How can a pair of helices cover exposed leucines and a valine while accommodating the acidic and basic side chains around them? This site on the thiosulfate sulfurtransferase GlpE poses that problem to a 69-residue minibinder. All structures and binding effects here are computed, not measured.

Target: MPKTFHELCDEVKVNVSECSVADVMDMIKNKEDFIMIDIREESEFKKGNIVNSVHLGKGILERDIHLLADSHDKKLVLYCGGGYRSILSADNLRKMGYTNVHSMIGGWKGWNASGGEINGEF

Starting binder: DFDEIEDLVIKILEEIKRIGRKIIYKIVPDPEDAQKATILLTRKIEKIRRKLLKKIRKKKKKKKKKKDN

Here is the predicted structure of the unmutated complex.
Amino acid sequence: MPKTFHELCDEVKVNVSECSVADVMDMIKNKEDFIMIDIREESEFKKGNIVNSVHLGKGILERDIHLLADSHDKKLVLYCGGGYRSILSADNLRKMGYTNVHSMIGGWKGWNASGGEINGEF
Amino acid sequence: DFDEIEDLVIKILEEIKRIGRKIIYKIVPDPEDAQKATILLTRKIEKIRRKLLKKIRKKKKKKKKKKDN
Repeated sequence: MPKTFHELCDEVKVNVSECSVADVMDMIKNKEDFIMIDIREESEFKKGNIVNSVHLGKGILERDIHLLADSHDKKLVLYCGGGYRSILSADNLRKMGYTNVHSMIGGWKGWNASGGEINGEF
Repeated sequence: DFDEIEDLVIKILEEIKRIGRKIIYKIVPDPEDAQKATILLTRKIEKIRRKLLKKIRKKKKKKKKKKDN
């Protein structure tokens, strides 16, 4: 039987470190050294994004991550719309030897539901 | 105080990233080149952030030692 998207994510999730919106809010409050990456499409990022995030879309993430992360142990938090696309992305970076990669549960939607600070459309 | 200086540094650097991103997307016509430029800007700013916070925390620790002696 072919796998659905969510079935693939559930299968991959066992290899991926996840963090909550609250965890990321605490990391910001505590001034931790990490990079938050918006892996959504550019059009989604332009319509609104999380404060402190940088855009690096899922389609080119593996190709260009070395331009952003200066070491393979750099703490990275990936987010997408709902927390599923970023699971697959985090697993790919793990396979590339990135040792400190986390997928934020709930993504953009969870961040907004928790009242997190955002940048508007630009 | 040192905590206020740290907060100010972070706020300034975040604003520089935001403004820089806006300018890059305005003046760089190719979307892929614009994205690459914002990634490189972010890497530079985060490096600066790390260095500045390390320096401020070192000075905070040194001042605390003098006060305790």

Residues belong to the binder unless marked as the target's. Each mutant is made from, and compared with, the best design so far.

Problem: Do methionine in place of Glu6 and leucine in place of Ile39 favor binding?

Solution: Yes, greatly, by prediction; both are carried forward. On the first helix, Met6 trades a salt bridge to target Lys31 for packing against it. On the second, Leu39 still meets target Leu56, Leu67 and Leu68, perhaps fitting them better. Neither substitution can be credited alone.

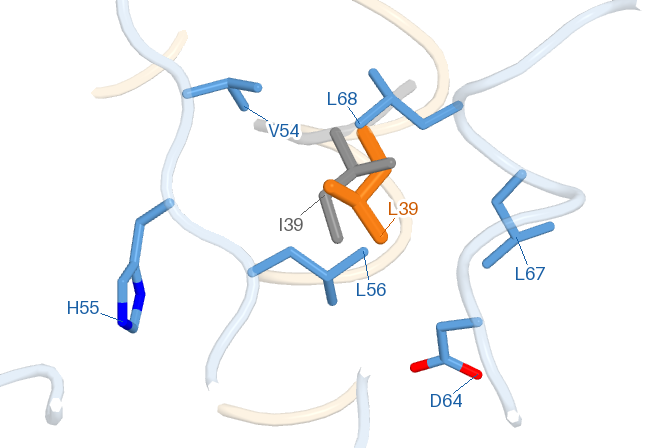
Leucine (orange) in place of Ile39 (gray), with target residues including Leu56, Leu67 and Leu68 (blue). These views use one predicted model apiece and draw its polar contacts as dashes; a bond that most other predictions lack is treated as absent in the text.

Problem: Keep or cut leucine in place of Arg21 and asparagine in place of Arg50?

Solution: Cut; predicted binding worsens sharply. Position 21 loses its salt bridge to target Glu42 and its packing against target Phe45 and Phe122. Arg50 paired with target Asp33 and Asp70, whereas neutral asparagine hydrogen-bonds only to the first.

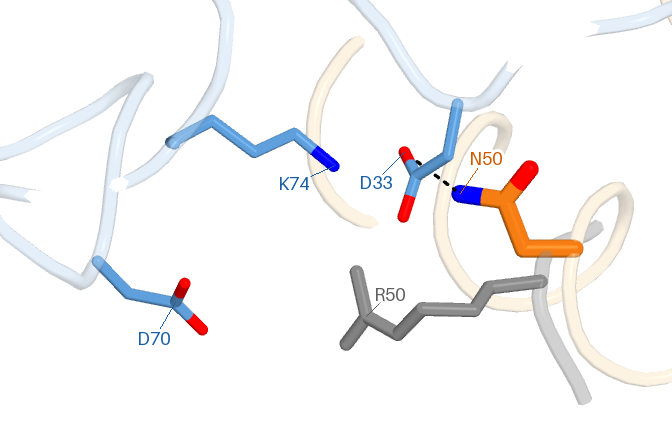
Asparagine in place of Arg50, with target Asp33, Asp70 and Lys74.

Problem: What is predicted for valine in place of Lys36 and asparagine in place of Arg50?

Solution: Decline. Val36 still touches target Leu67 and removes a positive charge near target Arg63, so the likelier cost is losing Arg50's salt bridges again.

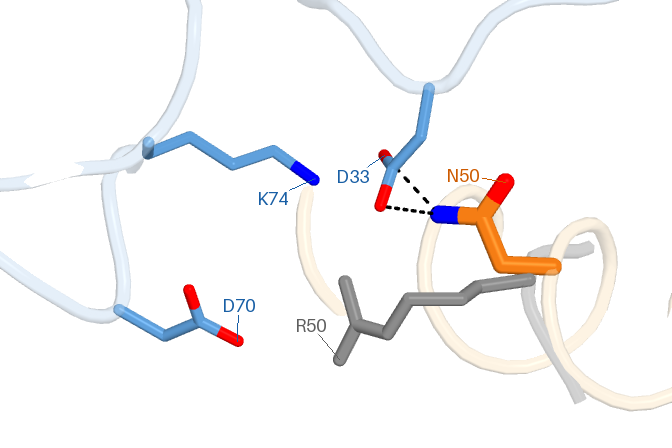
Asparagine in place of Arg50, beside target Asp33, Asp70 and Lys74.

Problem: Are isoleucine in place of Asp7 and asparagine in place of Glu32 a gain or a loss?

Solution: A large predicted loss. Asp7's salt bridge to target Lys31 disappears, as does the packing there by Met6 and Ile10. Position 32's salt bridge to target Arg63 becomes a hydrogen bond.

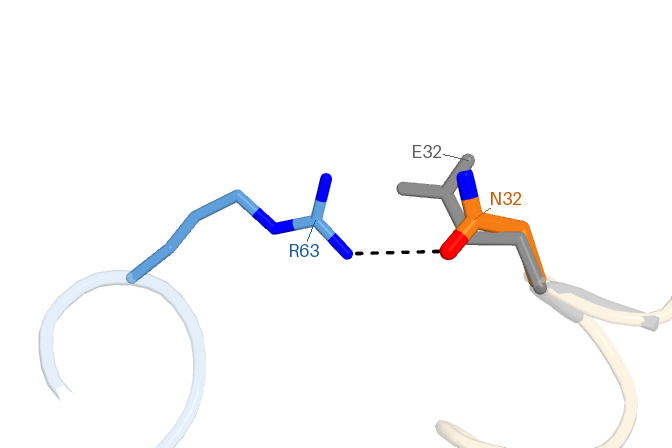
Asparagine in place of Glu32, with target Arg63.

Problem: Could glutamine in place of Glu14 and histidine in place of Arg21 alter the binder's grip?

Solution: Yes, the modelled grip loosens greatly. Gln14 only grazes target Asn52, where glutamate rested. His21 meets target Val54 instead of target Glu42, Phe45 and Phe122, probably lacking arginine's reach and charge.

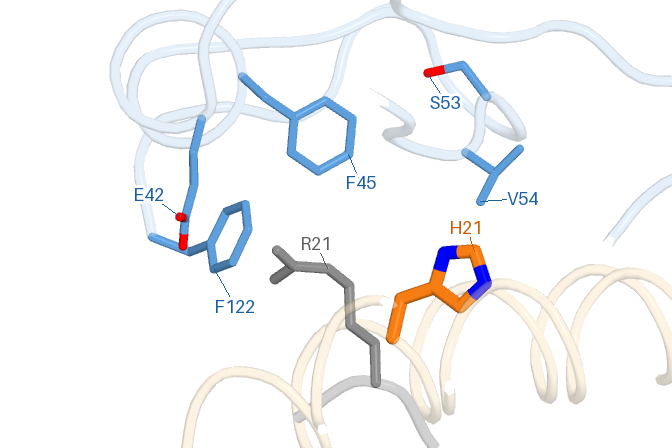
Histidine in place of Arg21, with target Glu42, Phe45, Val54 and Phe122.

Problem: Assume glutamine in place of Glu32 and valine in place of Arg43. How does binding respond?

Solution: It is predicted to drop steeply. The salt bridge to target Arg63 goes, and the binder shifts. Arg43 hydrogen-bonded to the backbone of target His66 and lay across target Leu67, Leu68 and Asp70; short valine reaches only target Leu67.

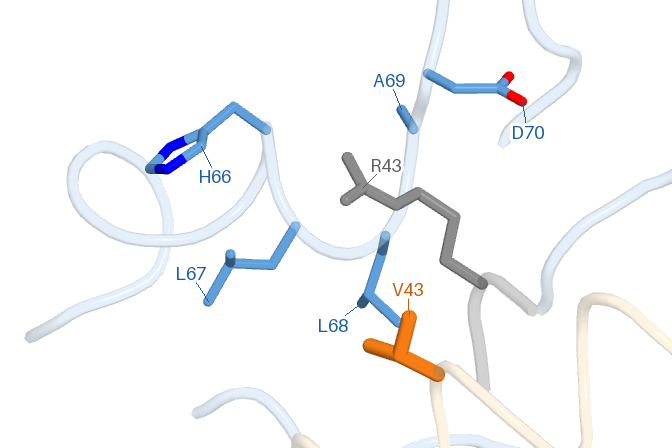
Valine in place of Arg43, with target His66 through Asp70.

Problem: Do valine in place of Ile10 and lysine in place of Pro31 favor binding?

Solution: Yes, by prediction; both are carried forward. Val10 preserves the packing against target Lys31. Where proline had no lasting contact, the binder's new Lys31 forms a salt bridge to target Glu42, plausibly outweighing repulsion from target Lys46.

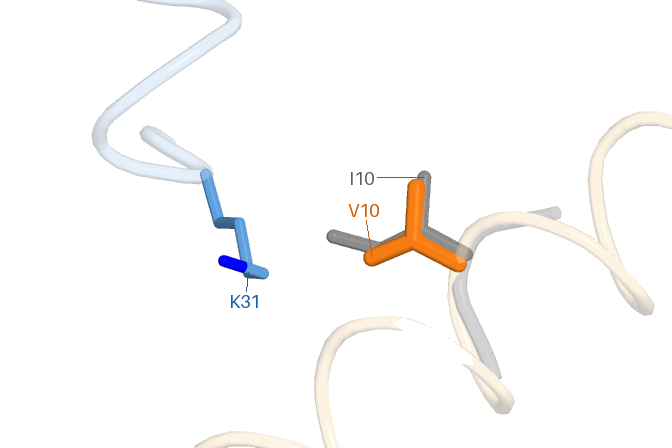
Valine in place of Ile10, with target Lys31.

Problem: Keep or cut tyrosine in place of Glu32 and tryptophan in place of Lys36?

Solution: Cut; predicted binding is far worse. The binder cannot be placed reliably, so its new contacts are unknown. Tyrosine lacks the charge that paired with target Arg63, and the rings may crowd the site.

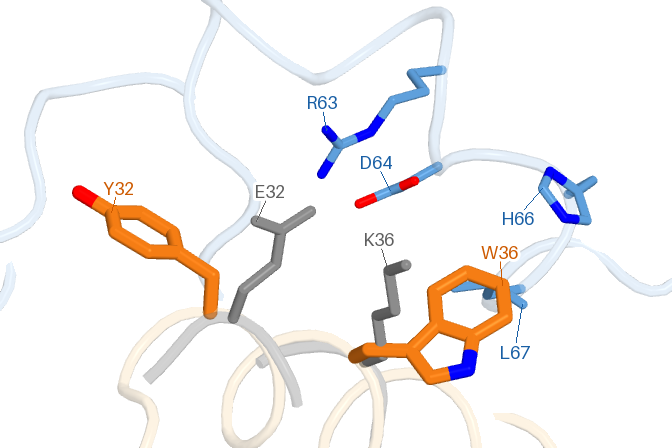
Tyrosine in place of Glu32 and tryptophan in place of Lys36, overlaid on the earlier pose near target Arg63 and Leu67.

Problem: Briefly, what is predicted for isoleucine in place of Arg21 and glutamate in place of Thr42?

Solution: Steep decline. Position 21 lets go of target Phe45 and Phe122. Position 42 still lies against target Val54 and Leu68, a nonpolar surface where a charge is probably costly.

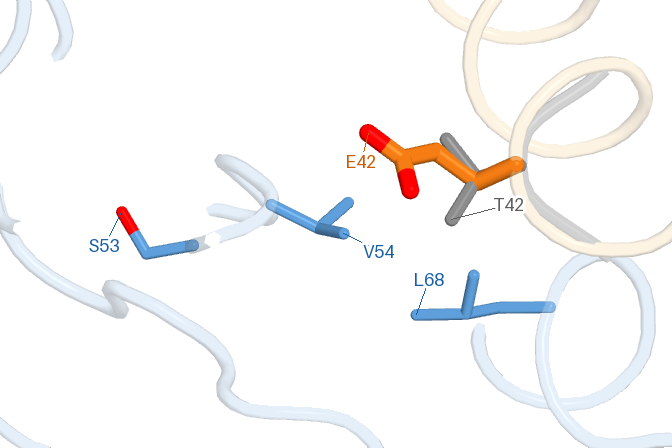
Glutamate in place of Thr42, with target Ser53, Val54 and Leu68.

Problem: Are methionine in place of Val10 and arginine in place of Glu46 a gain or a loss?

Solution: A large predicted loss. Arg46 turns repulsion from target Asp33 into a salt bridge and hydrogen-bonds to the backbone of target Phe34, so its contacts do not explain the result. Position 10 and Arg49 both stop packing against target Lys31, which may matter more.

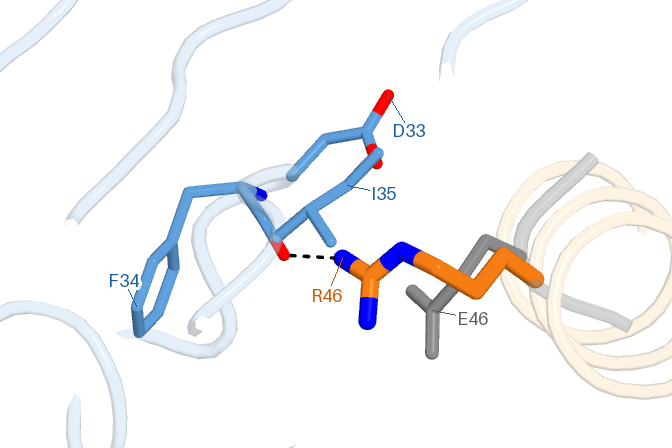
Arginine in place of Glu46, with target Asp33, Phe34 and Ile35.

Problem: Could histidine in place of Lys31 and tryptophan in place of Glu32 alter the binder's grip?

Solution: Yes, the modelled grip loosens greatly. No dependable arrangement emerges, perhaps because the charged partners of target Glu42 and Arg63 vanish together.

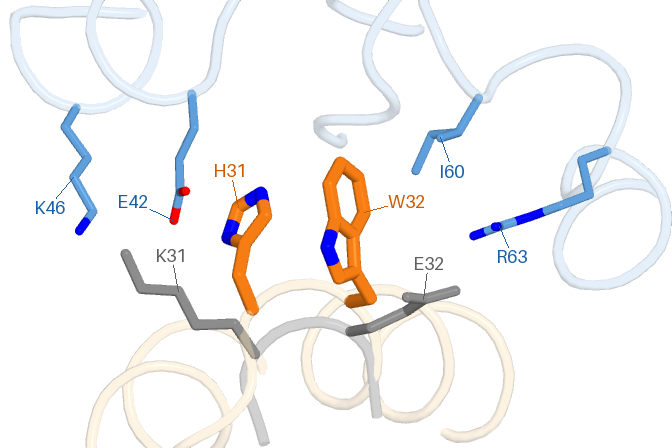
Histidine in place of Lys31 and tryptophan in place of Glu32, overlaid on the earlier pose near target Glu42 and Arg63.

Problem: Assume glutamine in place of Glu14 and methionine in place of Arg43. How does binding respond?

Solution: It is predicted to drop. Gln14 again only brushes target Asn52. Methionine retains packing against target Leu68 and Asp70 but cannot donate arginine's hydrogen bond to target His66.

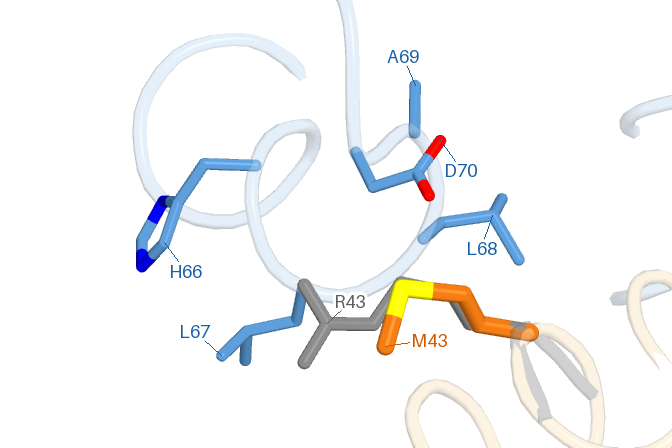
Methionine in place of Arg43, with target His66 through Asp70.

Problem: Do glutamine in place of Glu32 and serine in place of Arg43 favor binding?

Solution: No, the prediction is strongly unfavorable. Gln32 forfeits the salt bridge to target Arg63, while Ser43 hydrogen-bonds to the target backbone at Leu67 instead of His66. The binder shifts, and Met6 and Val10 leave target Lys31.

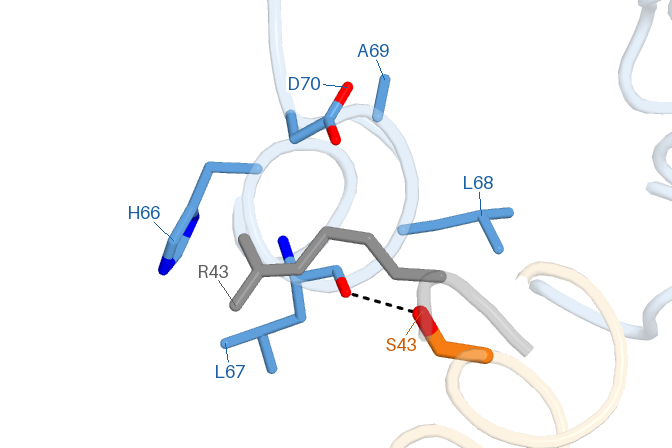
Serine in place of Arg43, with target His66 through Asp70.

Problem: Keep or cut threonine in place of Lys36 and tyrosine in place of Arg43?

Solution: Cut; predicted binding worsens sharply. The complex is too uncertain for contacts to explain why. Both original side chains lay against target Leu67, where their length and flexibility may help.

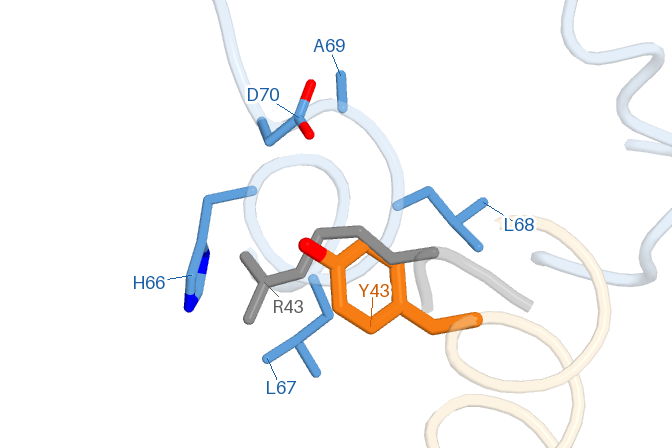
Tyrosine in place of Arg43, overlaid on the earlier pose near target His66 through Asp70.

Problem: What change is predicted for asparagine in place of Asp7 and valine in place of Leu40?

Solution: None, essentially, and neither is adopted. Asn7 exchanges the salt bridge to target Lys31 for a hydrogen bond, and Val40 still touches target Leu67, which apparently suffices.

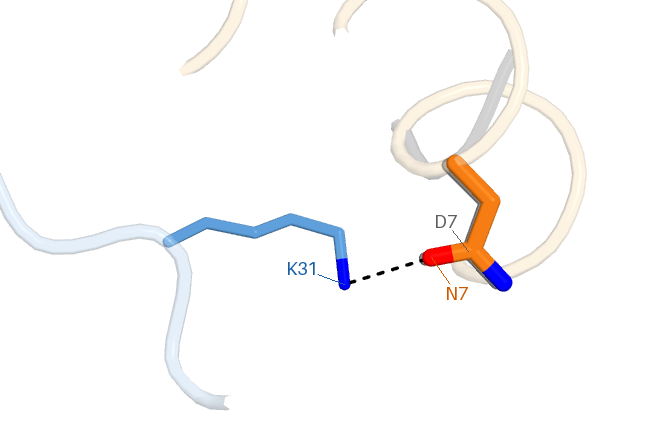
Asparagine in place of Asp7, with target Lys31.

Problem: Are aspartate in place of Glu32 and glutamine in place of Arg49 a gain or a loss?

Solution: A predicted loss. Asp32 keeps the salt bridge to target Arg63 but sits near the like-charged target Asp64. Gln49 loses arginine's hydrogen bonds to the backbone of target Lys31 and Glu32.

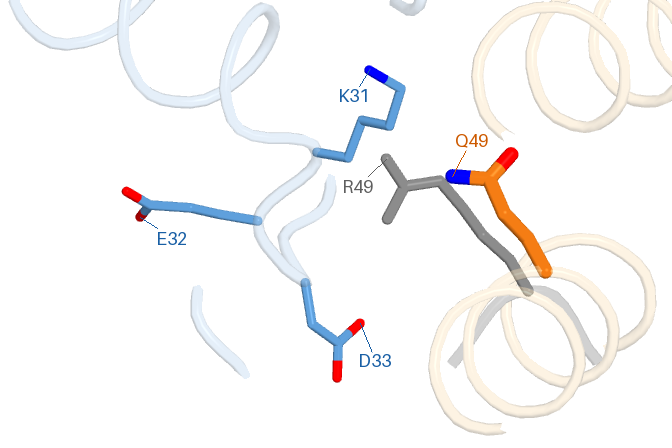
Glutamine in place of Arg49, with target Lys31, Glu32 and Asp33.

Problem: Could aspartate in place of Met6 and serine in place of Arg49 alter the binder's grip?

Solution: Yes, the modelled grip loosens greatly. Asp6 touches target Lys31 without forming a salt bridge and offers less nonpolar surface than methionine. Serine seems too short for the target backbone that Arg49 held.

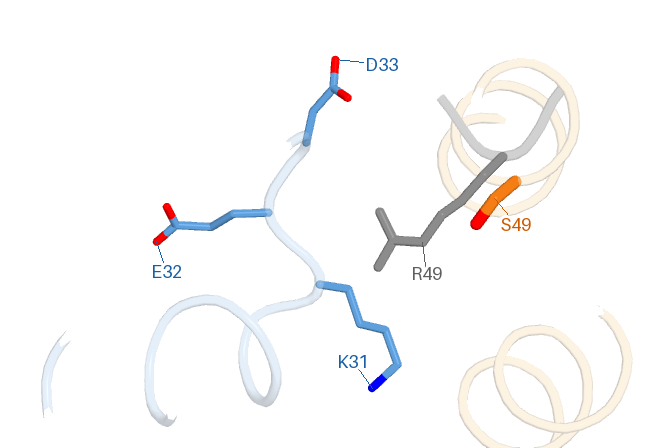
Serine in place of Arg49, with target Lys31, Glu32 and Asp33.

The best design overall carries Met6, Val10, Lys31 and Leu39. Its interface is confidently modelled, and it is predicted to bind far better than the starting binder.

Final binder: DFDEIMDLVVKILEEIKRIGRKIIYKIVPDKEDAQKATLLLTRKIEKIRRKLLKKIRKKKKKKKKKKDN

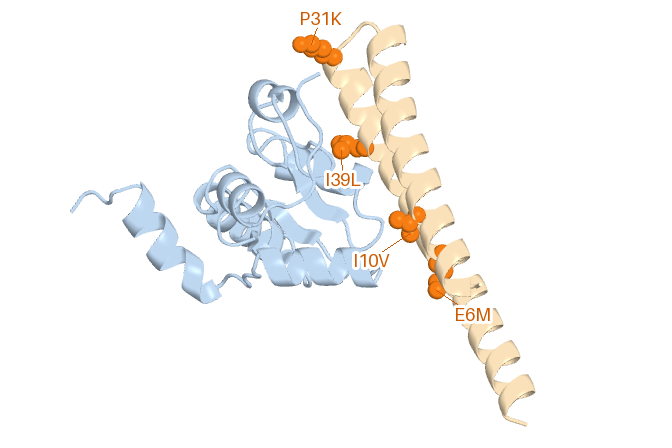
The final complex, with the target pale blue, the binder pale orange and the substituted side chains as orange spheres.

The predictions favor a nonpolar center: Leu39 against target Leu56, Leu67 and Leu68, flanked by an aliphatic residue at 40 and uncharged Thr42. Around target Lys31, they favor packing by Met6 and Val10, with aspartate or asparagine at 7.

At the rim, they favor complementary charges: Lys31 for target Glu42, Glu32 for target Arg63, and Arg50 for target Asp33 and Asp70. Arginine's reach also appears useful at 21, against the target's phenylalanines, and at 43 and 49, where it hydrogen-bonds to the target backbone. They disfavor shortening these arginines, neutralizing Glu32, or placing aromatic rings at 32, 36 or 43. Because the substitutions come in pairs, each single-position preference remains an inference.